Biochemist: The target is Escherichia coli 7-methyl-GTP pyrophosphatase: MPKLILASTSPWRRALLEKLQISFECAAPEVDETPRSDESPRQLVLRLAQEKAQSLASRYPDHLIIGSDQVCVLDGEITGKPLTEENARLQLRKASGNIVTFYTGLALFNSANGHLQTEVEPFDVHFRHLSEAEIDNYVRKEHPLHCAGSFKSEGFGITLFERLEGRDPNTLVGLPLIALCQMLRREGKNPLMG

The starting nanobody is: EVQLVESGGRLVRTGGSLRLSCAASGLTFSSYSMSWFRQAPGKEREVVADINKKGTPTWHADFVKGRFTISRDNAKNTVYLQMNSLKPEDTAVYYCARYPPYTSDEDDHWGQGTQVTVSS

Computed backbone of the complex, before any changes:
Amino acid sequence: MPKLILASTSPWRRALLEKLQISFECAAPEVDETPRSDESPRQLVLRLAQEKAQSLASRYPDHLIIGSDQVCVLDGEITGKPLTEENARLQLRKASGNIVTFYTGLALFNSANGHLQTEVEPFDVHFRHLSEAEIDNYVRKEHPLHCAGSFKSEGFGITLFERLEGRDPNTLVGLPLIALCQMLRREGKNPLMG
Amino acid sequence: EVQLVESGGRLVRTGGSLRLSCAASGLTFSSYSMSWFRQAPGKEREVVADINKKGTPTWHADFVKGRFTISRDNAKNTVYLQMNSLKPEDTAVYYCARYPPYTSDEDDHWGQGTQVTVSS
């Protein structure tokens, strides 16, 4: 039975995977995360998830290796940290009354036999219409300058939404667990049987 | 192989100063924004400061604004946190993290952390 590696040292991804109550180790992947020309958001997260998992293959033979990556897409554009109050207000103005989609790539690579499973899972955040005063007050209260899209869905950001739409709430946080469980079962590693 | 190694944490008196360093190896450092986080006992990890891949713009959390300054030296693949006017509340393990410039994700690359203790 191959051992499990998470290709991430993020404490948030580790905490998500811990929900499955199976043994695993974490290791930092070696990947250039720069988007390529003409790469769509889906293509980017798919490639990075796969590359993260595969980057560890030589160090971890005979393992199941999990790779994942996520982008925030706002008004058709990949969106990162705003880093300034002005940029945060601009991002929230664009989000107001719109849908912000997070695309999360997931890869499970079996380094023993080269089997690769990949998936890209969207999660839609439906924003209500926001006034300028609401945007200003949210930025002041939450300080979301370090958050892609200028909000934290698990924090005060819930006050900005009309609804959340997706298969798995863990996907929005950063790791598609329902999809991962399906991939693990295909490799004979059912969390319910271990 | 990408590694982030924090250093410089130690015991200091209230009002003192300390400079943390985070040395990066592996992939091109200058392509990534960097962040400092901290985690005090019994608290969630919280962001302290961010710096763009080019050195500007920077951002600092309100609870450290005017006291801490993030900077980077791309020639040395190193990010710094200059901490002045330290308070007991600043006691925490400090971590650096690589922030991918194009994803919303927290960086999959974190250091081991360096302990800062501020005594009364």

Structural biologist: All structures and outcomes here come from comparing computed models, not from measurement.

Biochemist: Numbering each chain sequentially, does Pro100→Ser in the binder's CDR3 make it less effective at binding?

Structural biologist: No, it's predicted to be about equally effective. Neither version has a reliable placement on the target, so there are no contacts to compare. The start remains the running best.

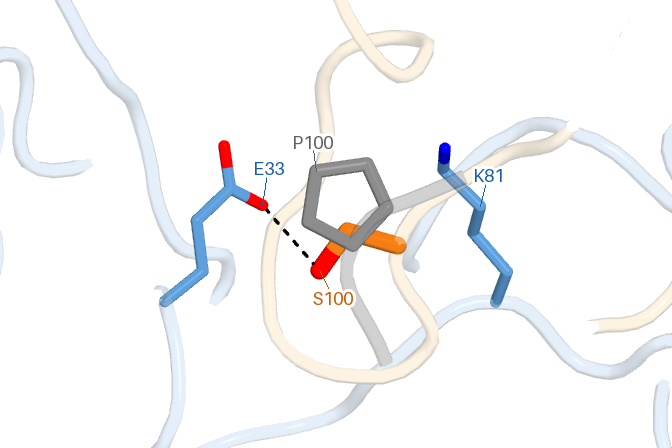
Pro100→Ser, with the old side chain gray, the new one orange, and target Glu33 and Lys81 blue. Throughout, dashed lines are the polar contacts of just the one model drawn; a bond that most other predictions lack is treated as absent in the text.

Biochemist: Is the variant with Asp50→Trp in CDR2 and His109→Trp in CDR3 worse at binding?

Structural biologist: Yes, it's modelled as worse. Its placement is still uncertain, so contacts can't say why.

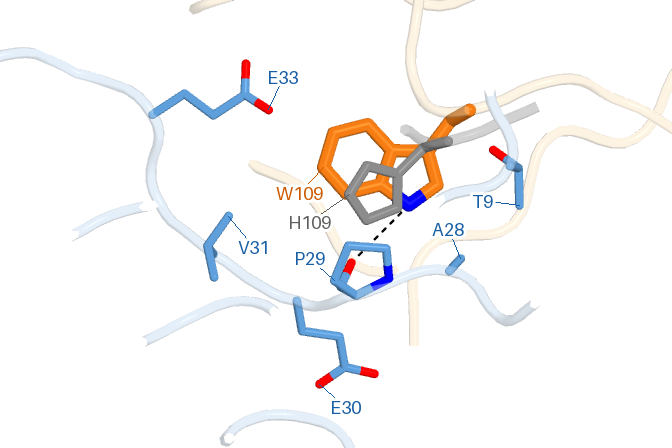
His109→Trp, with target Thr9, Glu30 and Glu33.

Biochemist: Would adopting Ser104→Thr and Asp107→Phe, both in CDR3, improve our hit?

Structural biologist: Yes, a predicted improvement, and both carry forward. The binder now has a defined position. Its Thr104 pairs backbone to backbone with target Gln70, adds another hydrogen bond to it, and nestles against Gln70, Val71, Phe102 and Ala148. Binder Phe107 rests on target His146. The added methyl and ring plausibly suit these partly nonpolar surfaces, but this step can't divide the credit.

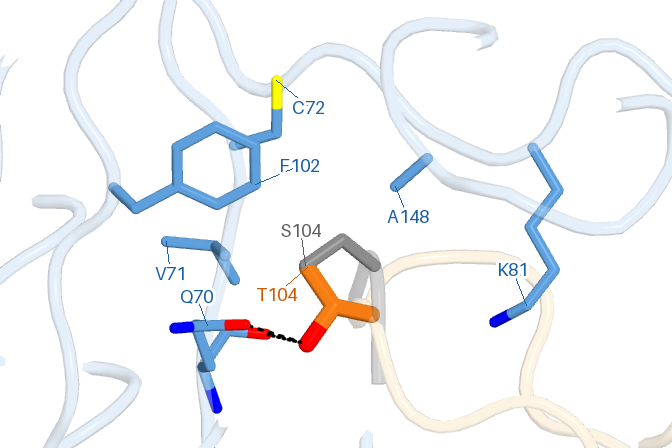
Ser104→Thr, with target Gln70, Val71, Phe102 and Ala148.

Biochemist: Consider Thr103→Ser in CDR3. Does it raise, lower or preserve binding?

Structural biologist: It probably lowers predicted binding. Thr103 touches and hydrogen-bonds to target Glu33 and Asp69, whereas serine keeps only the backbone bond to target Lys81. Threonine's methyl may help aim its hydroxyl.

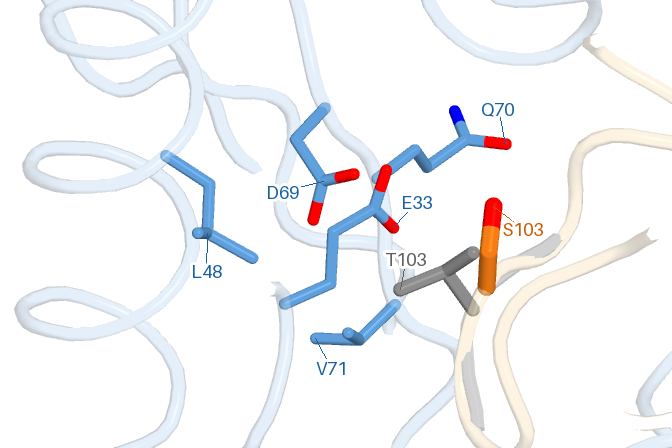
Thr103→Ser, with target Glu33 and Asp69.

Biochemist: I'm curious whether Asp50→Lys with CDR3's Asp108→Gln holds the target more firmly.

Structural biologist: No, less firmly in the prediction. Binder Asp50 hydrogen-bonds to target His146, and Asp108's backbone to target Thr9. With the swaps, the whole docking becomes uncertain, and either could be responsible.

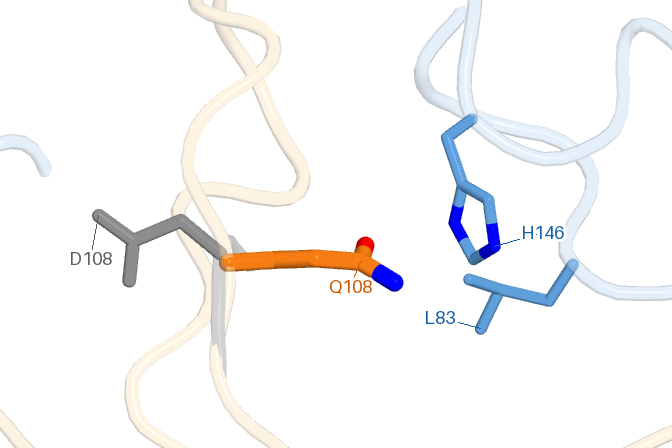
Asp108→Gln, with the old binder laid onto the new pose, and target Leu83 and His146.

Biochemist: Should Pro101→Ser in CDR3 be avoided?

Structural biologist: Not necessarily; it's computed to be neutral. Proline's backbone pairing with target Lys81 goes, and serine only grazes target Gly80. New contacts between the binder's N-terminus and target Glu30 may compensate. The running best keeps proline.

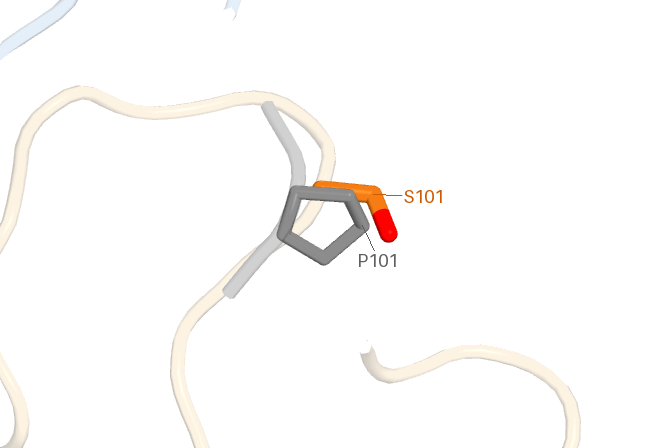
Pro101→Ser, with no target residue near enough to draw.

Biochemist: Does Lys54→Asp in CDR2 render the binder less effective?

Structural biologist: No, it's predicted to be more effective, and it joins the running best. Neither residue contacts the target consistently, so contacts don't explain the gain. A longer-range charge effect is one possibility.

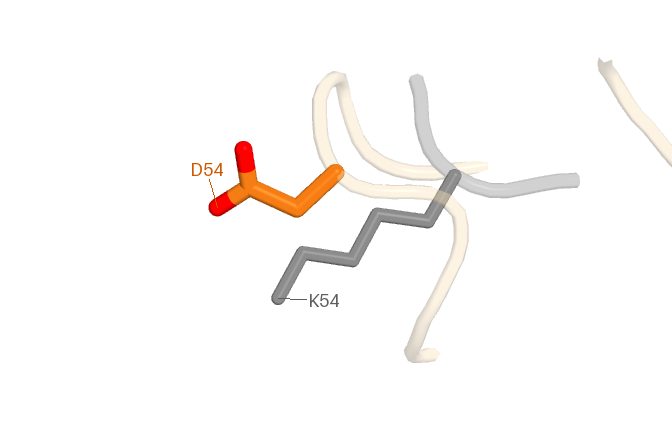
Lys54→Asp, with no target residue in drawing range.

Biochemist: Is the Pro100→Lys variant worse at binding than this running best?

Structural biologist: Yes, far worse in the model. Proline's backbone hydrogen-bonds to target Lys81, while the lysine variant has no dependable placement. Losing the rigid ring may loosen the loop, and a positive charge near Lys81 may add to the cost.

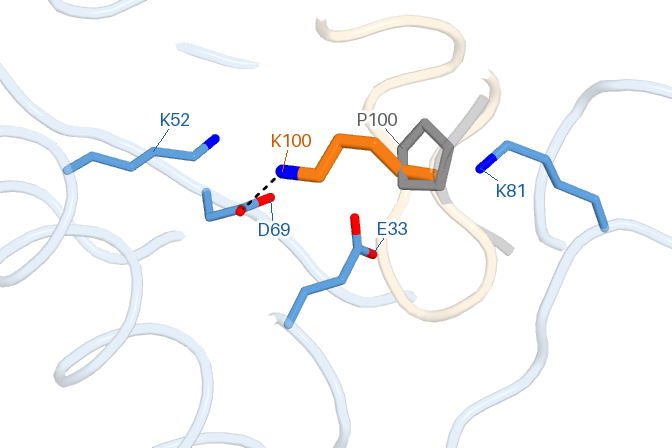
Pro100→Lys, with target Glu33, Lys52, Asp69 and Lys81.

Biochemist: Would Pro100→Trp improve our hit?

Structural biologist: No, a predicted setback. Tryptophan retains the backbone bond to target Lys81 and leans on target Glu33, suggesting that extra contact doesn't replace proline's shape.

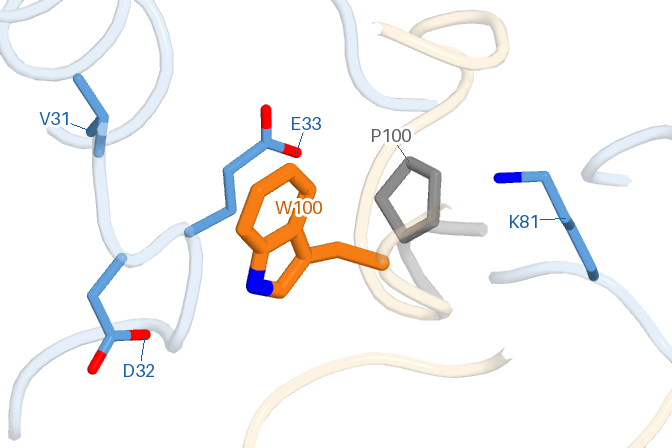
Pro100→Trp, with target Glu33 and Lys81.

Biochemist: Consider Pro100→Asp. Does binding rise, fall or hold?

Structural biologist: It's expected to fall. The backbone bond survives, but aspartate sits against target Glu33, where the two acids likely repel. Neither charge matches proline here.

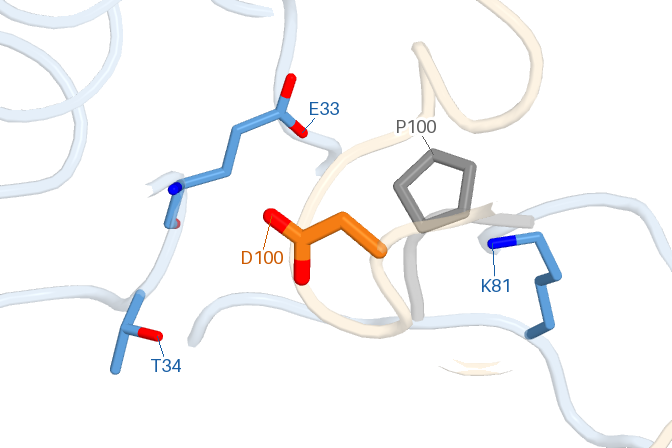
Pro100→Asp, with target Glu33, Thr34 and Lys81.

Biochemist: I wonder whether Gly26→His and Leu27→Arg in CDR1 leave the target bound more firmly.

Structural biologist: No, about as firmly, by prediction. Position 26 still just brushes target Glu30, and position 27 still bonds to it through the backbone, which may explain the tolerance. Neither swap is kept.

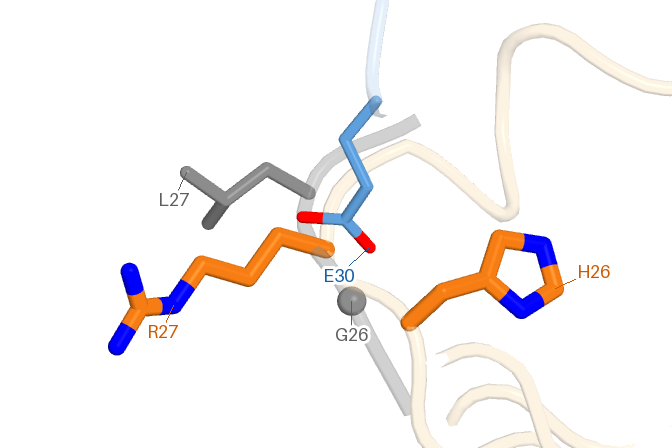
Gly26→His and Leu27→Arg, with target Glu30.

Biochemist: Should Thr103→Arg be avoided?

Structural biologist: Yes, modelled binding drops. Arginine forms salt bridges with target Glu33 and Asp69, but loses threonine's backbone bond to Lys81. Neighbouring binder Thr104 also loses its backbone pairing with target Gln70 and its contact with Val71. The long side chain seems to unseat the loop despite its complementary charge.

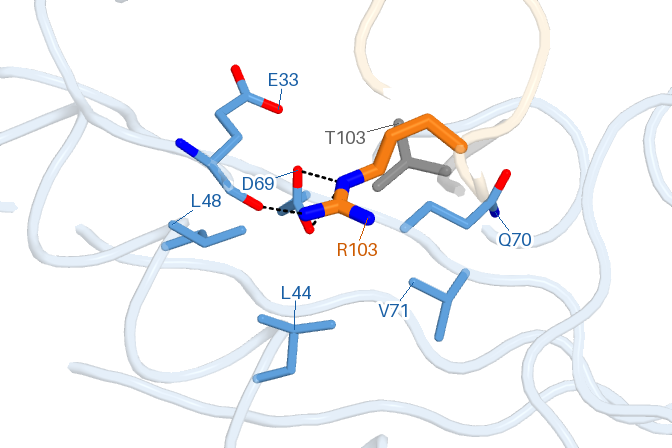
Thr103→Arg, with target Glu33, Asp69, Gln70 and Val71.

Biochemist: Do Pro100→Tyr and Phe107→Asp together make the binder less effective?

Structural biologist: Yes, less effective in the prediction. Tyrosine keeps the backbone bond to target Lys81 and adds contact with Glu33. Position 107 trades packing against target His146 for a hydrogen bond to Thr9, while binder Asp108 loses its own bond to that threonine. Either swap could carry the cost.

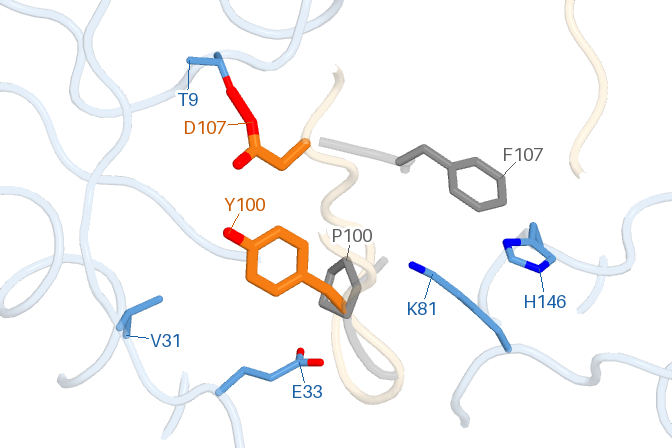
Pro100→Tyr and Phe107→Asp, with target Thr9, Glu33, Lys81 and His146.

Biochemist: Is the Thr103→Leu variant worse than the running best?

Structural biologist: Yes, it's computed to be worse. Leucine reaches target Leu48 and keeps the backbone bond to Lys81, but loses the hydrogen bond to Glu33 and the contact with Asp69. Taken with serine and arginine, this suggests the acidic site prefers a compact, branched side chain bearing a hydroxyl.

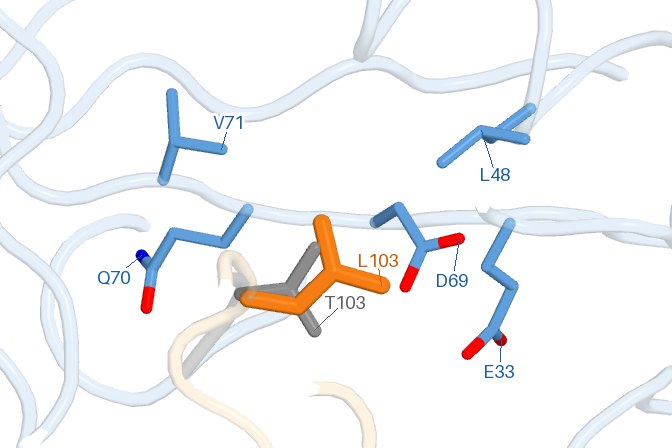
Thr103→Leu, with target Glu33, Leu48 and Asp69.

Biochemist: Would moving to the Asp108→Ala variant improve our hit?

Structural biologist: No, a large predicted setback. Both residues bond to target Thr9 through the backbone, so the direct contacts don't explain it. Aspartate might help organize the binder's own loop.

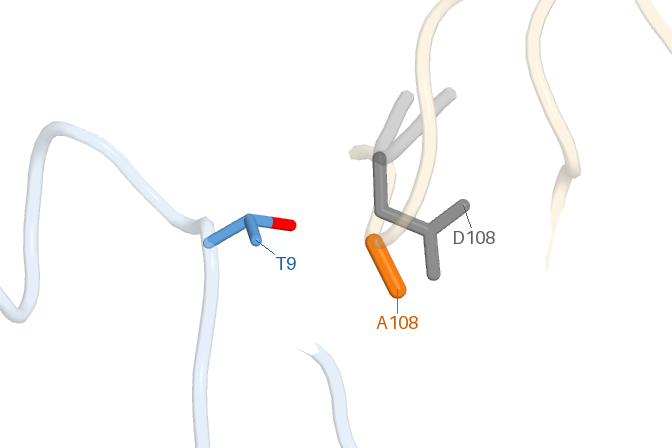
Asp108→Ala, with target Thr9.

Biochemist: Consider Tyr99→Trp in CDR3. Does it raise, lower or preserve binding?

Structural biologist: It greatly raises predicted binding, and it's kept. Tyrosine lies against target Lys81 and His146; tryptophan holds both and also reaches Leu83. In CDR2, binder Asn52 now meets target Leu83, and binder Pro57 meets target Thr84. The larger ring apparently fills this patch better.

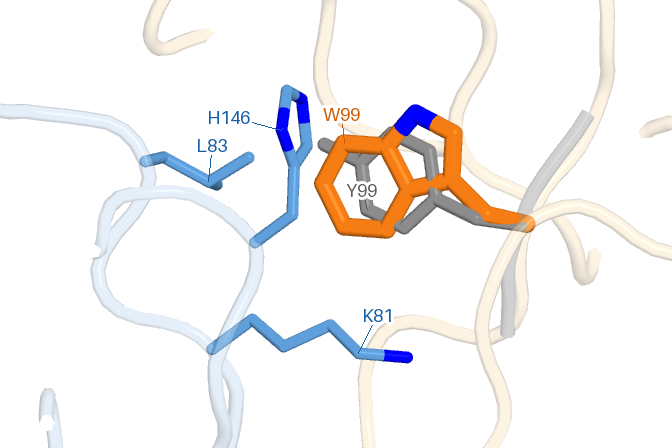
Tyr99→Trp, with target Lys81, Leu83 and His146.

Biochemist: Which design is best overall?

Structural biologist: The one carrying Lys54→Asp, Tyr99→Trp, Ser104→Thr and Asp107→Phe. It has a confidently modelled interface and is predicted to bind far better than the start: EVQLVESGGRLVRTGGSLRLSCAASGLTFSSYSMSWFRQAPGKEREVVADINKDGTPTWHADFVKGRFTISRDNAKNTVYLQMNSLKPEDTAVYYCARWPPYTTDEFDHWGQGTQVTVSS

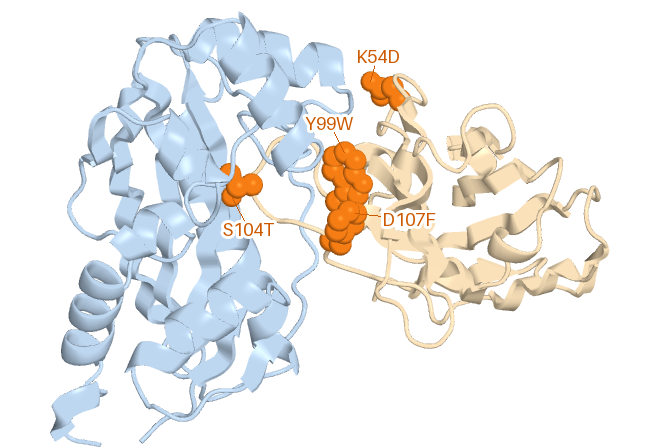
The final complex, with the target pale blue, the binder pale orange and side chains that differ from the start as orange spheres.

Biochemist: What does this target want from a binder?

Structural biologist: The predictions favor an interface carried by CDR3. That means a large aromatic at binder 99 against target Lys81, Leu83 and His146, threonine at 103 beside target Glu33 and Asp69, and the pair of Thr104 at target Gln70 and Phe107 on target His146. They also favor aspartate at binder 54 and 108, for reasons the contacts leave open. Binder Asp105 forms salt bridges with target Arg13 and Lys52, though no step tests it.

Binder positions 26, 27 and 101 tolerate the swaps tried. The predictions argue against bulky or charged replacements for Pro100, where serine is neutral only in a design with no settled placement. They also disfavor enlarging Thr103, and probably trimming it. Preserving the loop's fit appears to matter more there than adding salt bridges.